The binder, an antibody Fv, covered a broad surface of helices, strands and loops on a DUF402 domain-containing protein from Thermus. Its heavy chain lay along an extended loop rich in charged residues, while its light chain covered an aromatic patch and an adjoining helix. All structures and outcomes here came from structure prediction rather than measurement, and real binding may differ.

Target sequence: MSSAWAFSWEGFLPLVERGQYVMVVAPVFRERPLMEAIWRRLRDGKGGVYLVGSREAPNDGASYFLVFSYWGAGLYLVDPWPLKPEGSFVLVDGRRGVLGPQVAGLSDPDGKTRELSEEEAKVWWEYGRKLIAAGSEYRYDLKAQALLHVMRRLGLIRR

Starting design: VH: EVKLVESGGGLVQPGGSLKLSCATSGFTFSDNNMYWVRQNSEKRLEWVAFINANGVRTFYADIVKGRFTISRDNAKNTLYLQMSRLKSEDTAMYYCTRRRSISSDESITRESRIDWGQGTLVTVSA VL: DIQMTQTTSSLSASLGDRVTISCRASQDIRGFLNWYQQKPDGTVKLLIFYTDNLESGVPSRFSGSGSGTDYSLTISNLEQEDIATYFCQQDNFNRSTFGGGTKLEIL

Predicted complex (target, then binder):
């Protein structure tokens, strides 16, 4: 069944770890390979990470959003959320990117997740920059800290 | 009204230490990421340090790493910068700044994103 | 490290004029550039964030533009209160660098 094949991150994740700027725009943050690459980048102190999410992302137990608030990423909330799951994207340096529901870690039964051309990546980069400007920066608060602590103790997320 | 008031600057010899404070009012201090930025006699601005709202994550400019420590006391609404092994190049006006953020439960609203204090002067001279 | 350059250190203009202040980055900063105003009394305020977005309470006579390595702040219809030094900043959220500043004087 060809519908079981997921987008392969193999060639893209090194860009996420080594690039100057990484932007993720998604309603939730559940795509483990992508999120772990971003986490390694932040843990190593590299910075330059911008995550734009829906108001559900901080309250979504499967999302890595709260983890990144701990590690100092630029986190932004946008409400109402303006994109369908298919409009989720990750971009590196405004030149490389991936678009589709798998970026958010959501179902992609039609296999719509794909790598962007450089011209497409530039267009989506400008859109994401405008979303960041229109959004509100999320703070790591006591509620987020308590939830993250519980999730770690139950083994629902890594550190 | 948002207020950020730095203190603790002064004259110190090379190799000495100094602790700066930034007293805040007019906003919920524990909701805000905080920064130290300095301006030298040539008017150049340099970012010095960052601390997130609950104080768990800190980052430093390479030129001060290992010598300066940023900290905060959310119960006292105060930001600190502990400076050690001071050099003449550290002579500057030191500003604290805030970057406004929201919790997961707050309404998304349009507000001022960044505010600066008035600064406190540190002079490192033999 | 990213270097931010404002080659014009001082500018003179008349009330009502339109002026443009330039800022260049040593490498592409992808539009993550802010502009600050420092009044003669030392007060610093954010004017423009992420290239072209006006901060709350900033008059519409201020605008920003640019891409890649080259960015500009434009002030139209200069007023007396616009006497200040203007700084650009590359914003990487938890790390940043500033330009050297451009002092604006009104004749």
């Amino acid at each position: 069944m060809s519908s079981a094949w997921a987008f392969s991150w193999e060639g893209f994740l090194p860009l996420v770890e080594r690039g100057q700027y990484v932007m993720v725009v998604a309603p939730v943050f559940r795509e483990r390979p992508l999120m772990e690459a971003i986490w390694r980048r932040l843990r190593d102190g590299k910075g330059g990470v911008y995550l734009v999410g829906s108001r559900e992302a901080p309250n979504d137990g499967a999302s890595y959003f709260l983890v990144f608030s701990y590690w100092g990423a630029g986190l932004y909330l946008v409400d109402p959320w303006p994109l369908k799951p298919e409009g989720s994207f990750v971009l590196v340096d405004g030149r490389r990117g991936v678009l589709g529901p798998q970026v958010a870690g959501l179902s992609d039964p039609d296999g719509k997740t794909r790598e962007l051309s450089e011209e497409e990546a530039k267009v989506w980069w400008e859109y994401g920059r405008k979303l960041i400007a229109a959004g509100s920066e999320y703070r790591y608060d006591l509620k987020a800290q308590a939830l993250l602590h519980v999730m770690r103790r139950l083994g629902l997320i890594r550190r | 009204e948002v207020k950020l008031v730095e203190s603790g600057g002064g004259l110190v010899q090379p190799g000495g230490s100094l602790k700066l404070s930034c007293a805040t009012s007019g906003f919920t201090f524990s909701d805000n990421n905080m920064y130290w930025v300095r301006q030298n006699s040539e008017k150049r601005l340099e970012w010095v340090a960052f601390i997130n709202a609950n104080g768990v994550r800190t980052f430093y400019a390479d030129i001060v790493k290992g010598r300066f420590t940023i900290s905060r006391d959310n119960a006292k609404n105060t930001l600190y910068l502990q400076m050690s092994r001071l050099k003449s190049e550290d002579t500057a006006m030191y500003y604290c700044t805030r970057r406004r953020s929201i919790s997961s439960d707050e309404s998304i609203t349009r507000e001022s994103r960044i505010d600066w204090g008035q600064g406190t002067l540190v002079t490192v001279s033999a | 490290d990213i270097q931010m350059t404002q080659t014009t250190s001082s500018l003179s203009a008349s009330l009502g004029d339109r002026v443009t202040i330039s800022c260049r980055a040593s490498q592409d900063i992808r539009g993550f550039l802010n502009w600050y105003q420092q009044k003669p009394d030392g007060t610093v305020k954010l004017l423009i964030f992420y290239t072209d977005n006006l901060e709350s309470g900033v008059p519409s006579r201020f605008s920003g533009s640019g891409s890649g390595t080259d960015y500009s702040l434009t002030i139209s219809n200069l007023e007396q209160e616009d006497i200040a030094t203007y700084f650009c900043q590359q914003d990487n959220f938890n790390r940043s660098t500033f330009g050297g500043g451009t002092k604006l004087e009104i004749l």

Numbering is sequential along each chain, not by an antibody scheme. At the start, heavy-chain I102 in CDR-H3 paired its backbone with that of target E137 and R139, and light-chain F32 rested against target Y21, Y50, W125 and I132. Each candidate was made from, and compared with, the best design so far, called the baseline.

The first candidate, heavy-chain V56G+S101I+E106D, ranked far lower. V56 in CDR-H2 had touched target Y70. In CDR-H3, S101 had lain against target E137 and R139, and E106 had formed a salt bridge with that arginine. No reliable complex was predicted, so crowding by isoleucine and the shorter reach of aspartate were only possible causes.

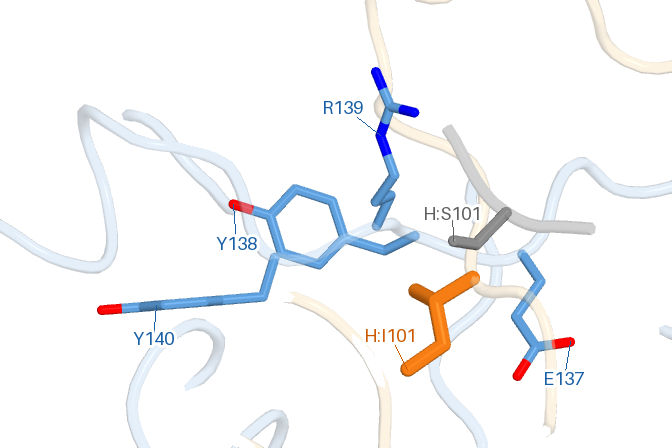
Heavy-chain S101I is shown with the old side chain in gray, the new one in orange and target E137, Y138, R139 and Y140 in blue. Here and below, any dashes link polar atoms that lie close in one sampled model; the discussion ignores those that don't recur across predictions.

Light-chain G31R, in CDR-L1, improved predicted binding and was carried forward. Glycine had only grazed target R129, whereas arginine lay against both R129 and E126 and formed a salt bridge with E126. That pairing probably outweighed the nearby like charge and the loss of a salt bridge between light-chain D52 and target K130.

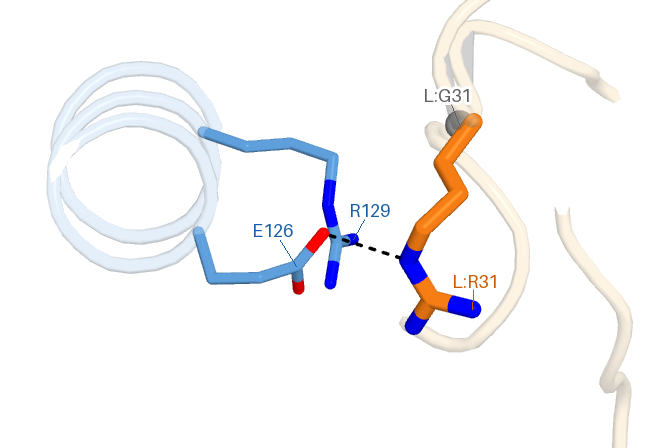
Light-chain G31R is shown beside target E126 and R129.

Light-chain R30Y left predicted binding essentially unchanged and was not kept. Tyrosine retained the contacts with target Y21, D93 and W125 and added Q20. It gave up a hydrogen bond to the D93 backbone but removed a positive charge near target R95, effects that may have cancelled.

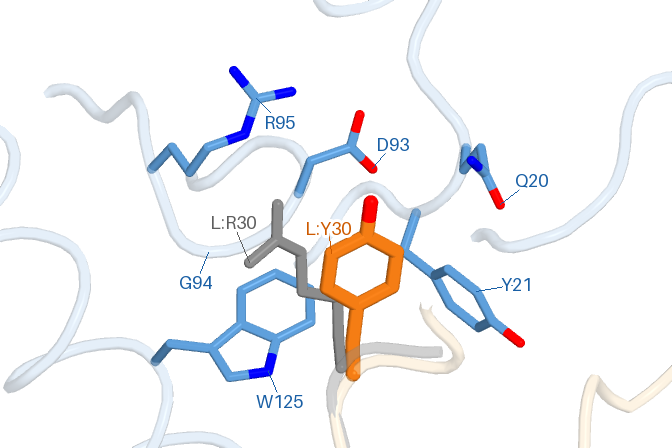
Light-chain R30Y is shown among target Q20, Y21, D93, R95 and W125.

In CDR-L3, light-chain D91N was predicted to be very harmful. Aspartate had hydrogen-bonded to target Y50 through its backbone, which asparagine could also do, so the contacts did not explain why the candidate could not be placed reliably.

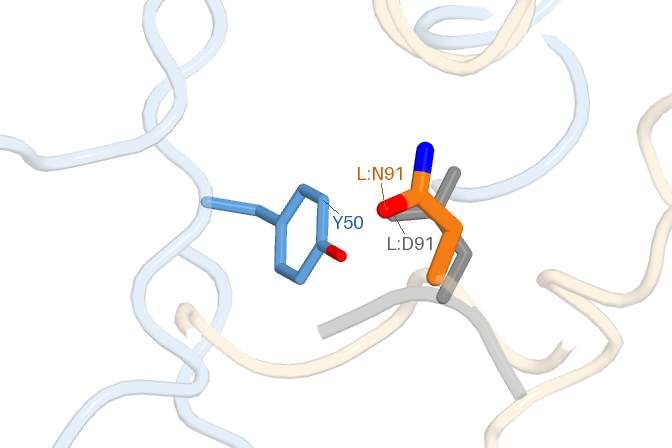
Light-chain D91N is overlaid on the baseline pose near target Y50.

Heavy-chain R100E+S101Y+E106L sharply reduced predicted binding. R100 had only brushed target E137, S101 had contacted target R139, and E106 had bonded to target R55 and R139. Leucine cannot keep the salt bridge to R139, but without a dependable structure the three effects could not be separated.

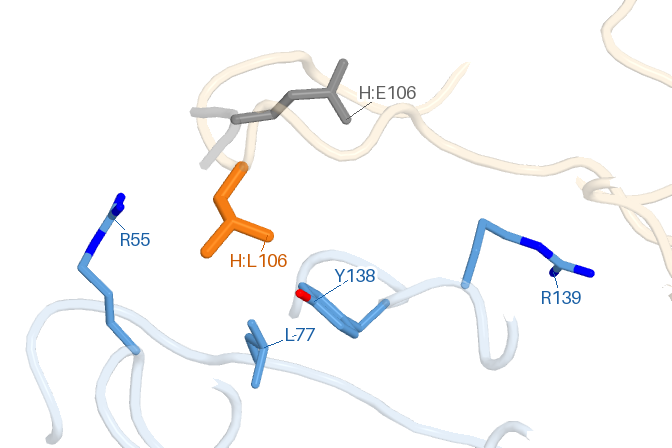
Heavy-chain E106L is shown with target R55, L77, Y138 and R139.

Combining heavy-chain V56G with light-chain R30P+N92F gave a much lower rank and no clear binding mode. Glycine removed the side chain that had met target Y70, and phenylalanine could not reproduce the hydrogen bond from N92 to the target G48 backbone. Proline may also have disturbed the backbone bond from position 30 to target W125.

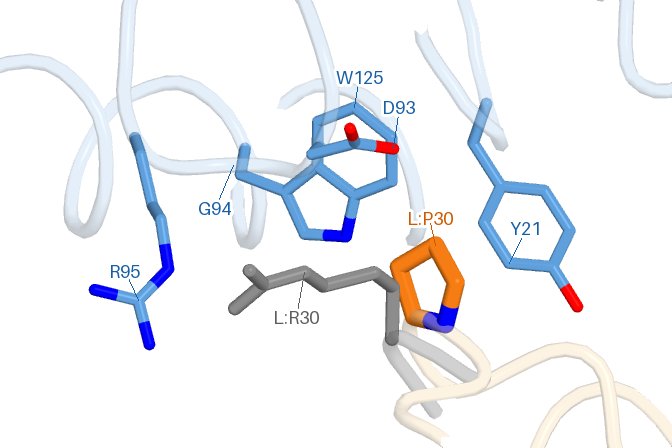
Light-chain R30P is overlaid on the baseline pose near target Y21, D93, R95 and W125.

With light-chain F32R, predicted binding was greatly reduced, and the Fv's placement became uncertain. The CDR-L1 phenylalanine had nestled among target Y21, Y50, W125, R129 and I132. A positive charge probably suited neither this largely hydrophobic site nor its arginine.

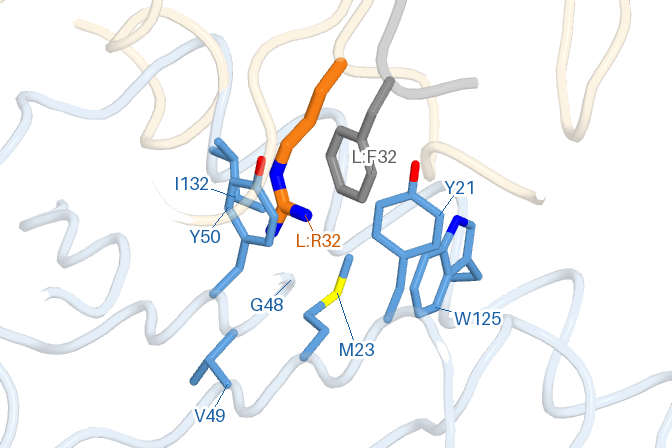
Light-chain F32R is overlaid on the baseline pose among target Y21, M23, Y50, W125 and I132.

Heavy-chain N54W+D105Y with light-chain R30A ranked far higher and became the baseline. In CDR-H2, N54 had contacted only target Y140, whereas tryptophan spread across Y70, Y140, A144, Q145 and L148. Heavy-chain Y105 traded a salt bridge with target K143 for glancing contacts. Light-chain A30 kept target Y21 and W125, lost D93 and removed the like charge near target R95. Hydrophobic burial by tryptophan was a plausible source of the gain, although no substitution was tested alone.

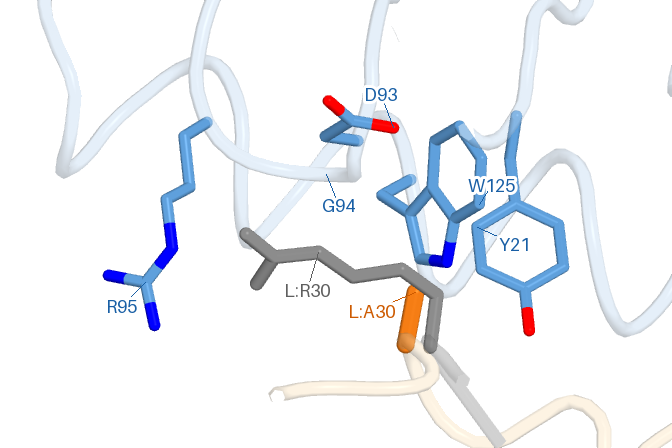
Light-chain R30A is shown with target Y21, D93, R95 and W125.

Heavy-chain I108F with light-chain D28L+N92S was predicted to be strongly harmful. I108 had lightly touched target A134 and S136, D28 had formed a salt bridge with target R95, and N92 had engaged target Q20 and Y21. No trustworthy complex emerged, possibly because of the lost charge pair or the added bulk in CDR-H3.

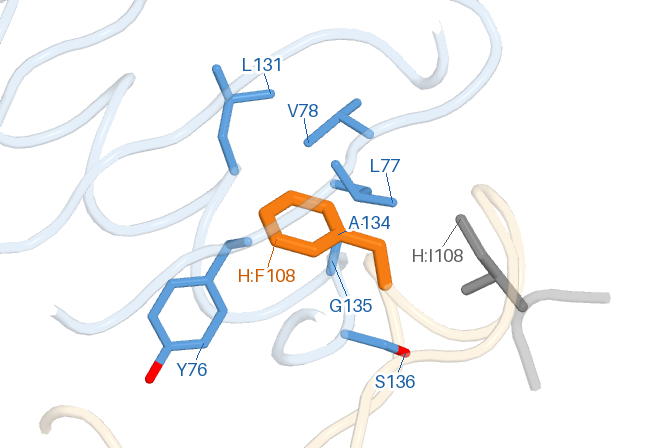
Heavy-chain I108F is overlaid on the baseline pose near target V78, A134, G135 and S136.

Pairing heavy-chain S101L with light-chain R31K+R95L greatly reduced predicted binding and left the complex unresolved. S101 had sat against target E137 and R139, R31 had paired with target E126, and light-chain R95 had hydrogen-bonded to the target G45 backbone. Because lysine preserved the charge, the two leucines seemed the likelier causes.

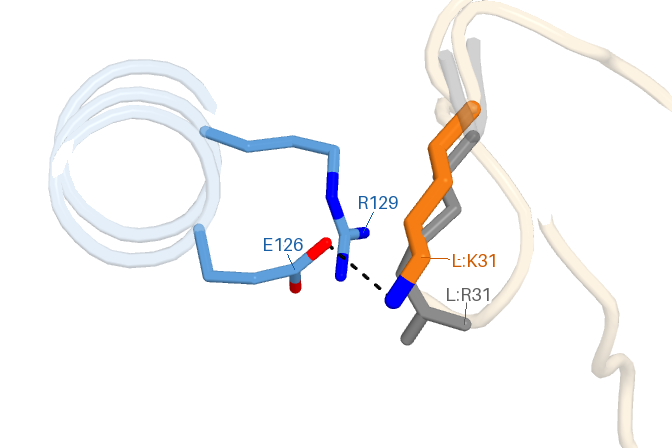
Light-chain R31K is shown with target E126 and R129.

The candidate carrying heavy-chain V56L and light-chain Y50N+F93W ranked far lower. L56 still touched target Y70, and W93 added a hydrogen bond to target E137. In CDR-L2, N50 kept a backbone bond to target R129 but lost the packing against R129, I132 and A133. Contacts with target G47, G48 and R139 were lost elsewhere, so the cost may have been spread across the interface.

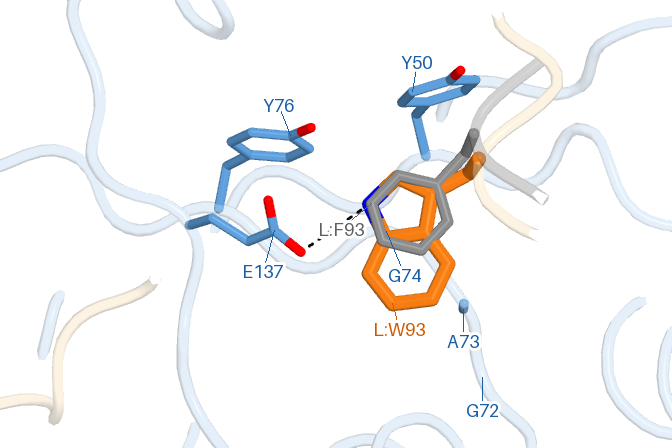
Light-chain F93W is shown with target Y50, G72, A73, G74 and E137.

Alone, light-chain R31K was predicted to be harmless, and the baseline kept arginine. Lysine made the same contacts, including the salt bridge to target E126. This suggested that either positive side chain served, and further implicated the leucines that had earlier accompanied it.

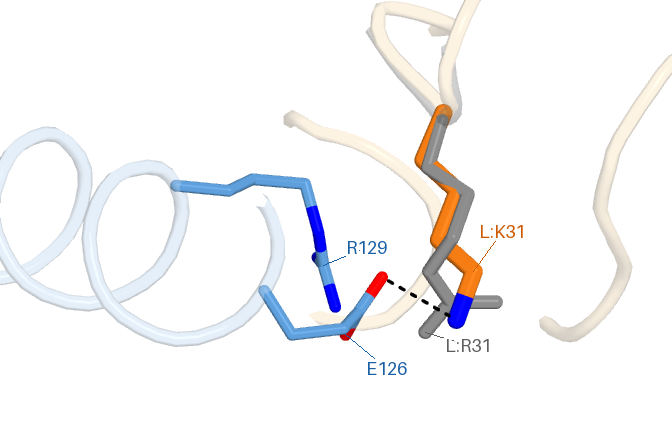
Light-chain R31K is shown next to target E126 and R129.

Light-chain Y50Q improved predicted binding and was adopted. Glutamine gave up tyrosine's contacts with target I132 and A133 but kept the backbone bond to R129 and, unlike the shorter asparagine, still lay against that residue. Heavy-chain N52 gained a hydrogen bond to the target S69 backbone, but the contacts did not clearly explain the improvement.

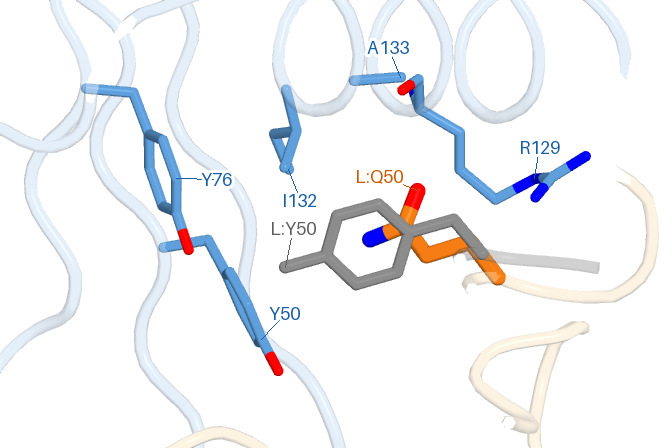
Light-chain Y50Q is shown with target Y76, R129, I132 and A133.

Heavy-chain D31Q with light-chain N53F+F93Y was predicted to be helpful, and all three substitutions were retained. In CDR-H1, Q31 replaced a salt bridge to target R139 with a hydrogen bond and also reached Y140 and D141. Light-chain F53 extended the contact from target A133 to R129 and K130, while Y93 kept its ring contacts and added a hydrogen bond to target E137, as heavy-chain N33 lost one. Any of the three could have contributed.

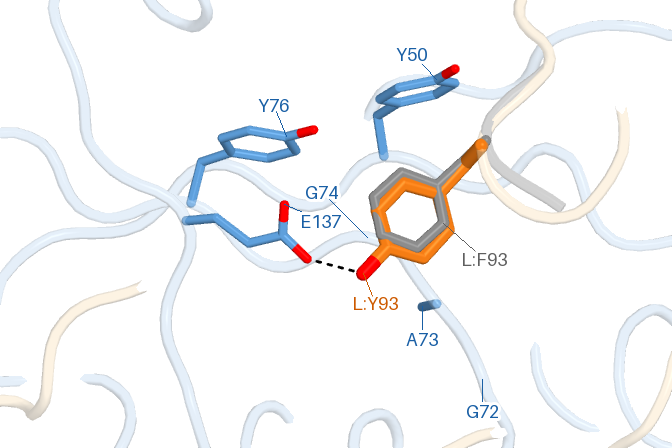
Light-chain F93Y is shown with target Y50, A73, G74 and E137.

For heavy-chain F59D with light-chain I29M+F32Y, predicted binding was sharply reduced. F59 had covered target G45 and G47, I29 had touched target Y21, and F32 had occupied the aromatic patch. The new charge or a buried hydroxyl may have been unfavorable, but the modelled complex was too uncertain to tell.

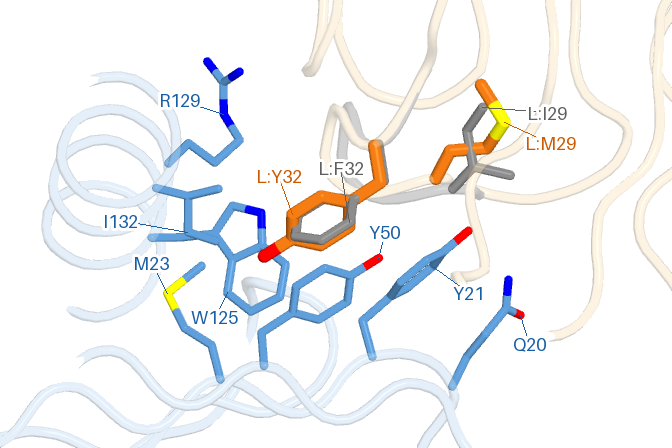
Light-chain I29M+F32Y is overlaid on the baseline pose among target Y21, M23, Y50 and W125.

Heavy-chain S101T with light-chain R31G+Y93F ranked lower. T101 lost contact with target R139, G31 lost the salt bridge to target E126, and F93 lost the hydrogen bond to target E137, although heavy-chain N33 regained its own. The earlier gain from G31R alone suggested that reversing it accounted for part of the decline.

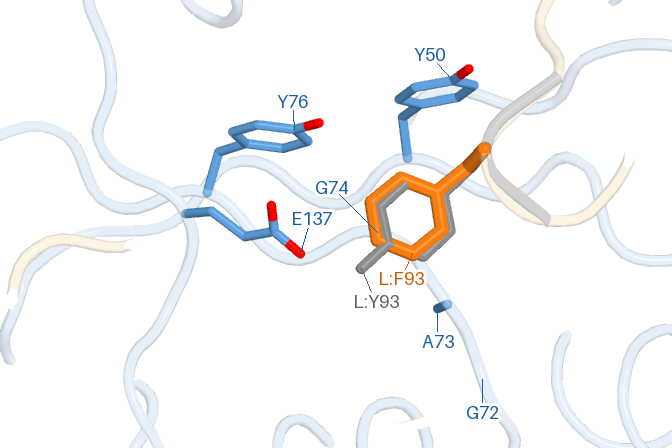
Light-chain Y93F is shown with target Y50, A73, G74 and E137.

The best design overall carried heavy-chain D31Q+N54W+D105Y and light-chain R30A+G31R+Y50Q+N53F+F93Y. It ranked far higher than the start, and its interface was predicted with confidence.

Final design: VH: EVKLVESGGGLVQPGGSLKLSCATSGFTFSQNNMYWVRQNSEKRLEWVAFINAWGVRTFYADIVKGRFTISRDNAKNTLYLQMSRLKSEDTAMYYCTRRRSISSYESITRESRIDWGQGTLVTVSA VL: DIQMTQTTSSLSASLGDRVTISCRASQDIARFLNWYQQKPDGTVKLLIFQTDFLESGVPSRFSGSGSGTDYSLTISNLEQEDIATYFCQQDNYNRSTFGGGTKLEIL

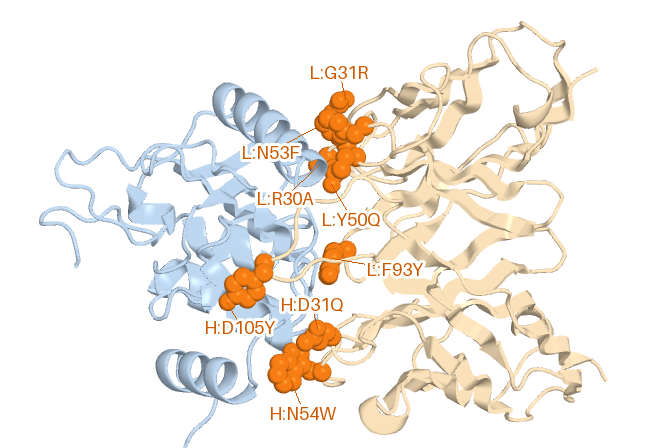
The final complex is shown with the target in pale blue, the binder in pale orange and the side chains that differ from the start as orange spheres.

On the light chain, the predictions favored phenylalanine at 32 in the target's aromatic patch, arginine or lysine at 31 opposite target E126, glutamine at 50 against target R129, and aspartate at 91. Single substitutions supported each of these preferences. Support came only from combinations for heavy-chain tryptophan at 54 against target Y70 and Y140, heavy-chain glutamine at 31 beside target R139, and light-chain phenylalanine at 53 and tyrosine at 93. Light-chain position 30 accommodated arginine, tyrosine or alanine, each with a backbone bond to target W125.

The predictions also favored preserving CDR-H3 along target E137 to R139, with a small serine at 101, the backbone pairing of I102 and glutamate at 106. They argued most directly against arginine at light-chain 32 and asparagine at light-chain 91. Larger residues at heavy-chain 101, proline at light-chain 30, and replacements of heavy-chain V56, heavy-chain E106 or light-chain N92 appeared only in lower-ranked combinations, making them choices to avoid on weaker evidence.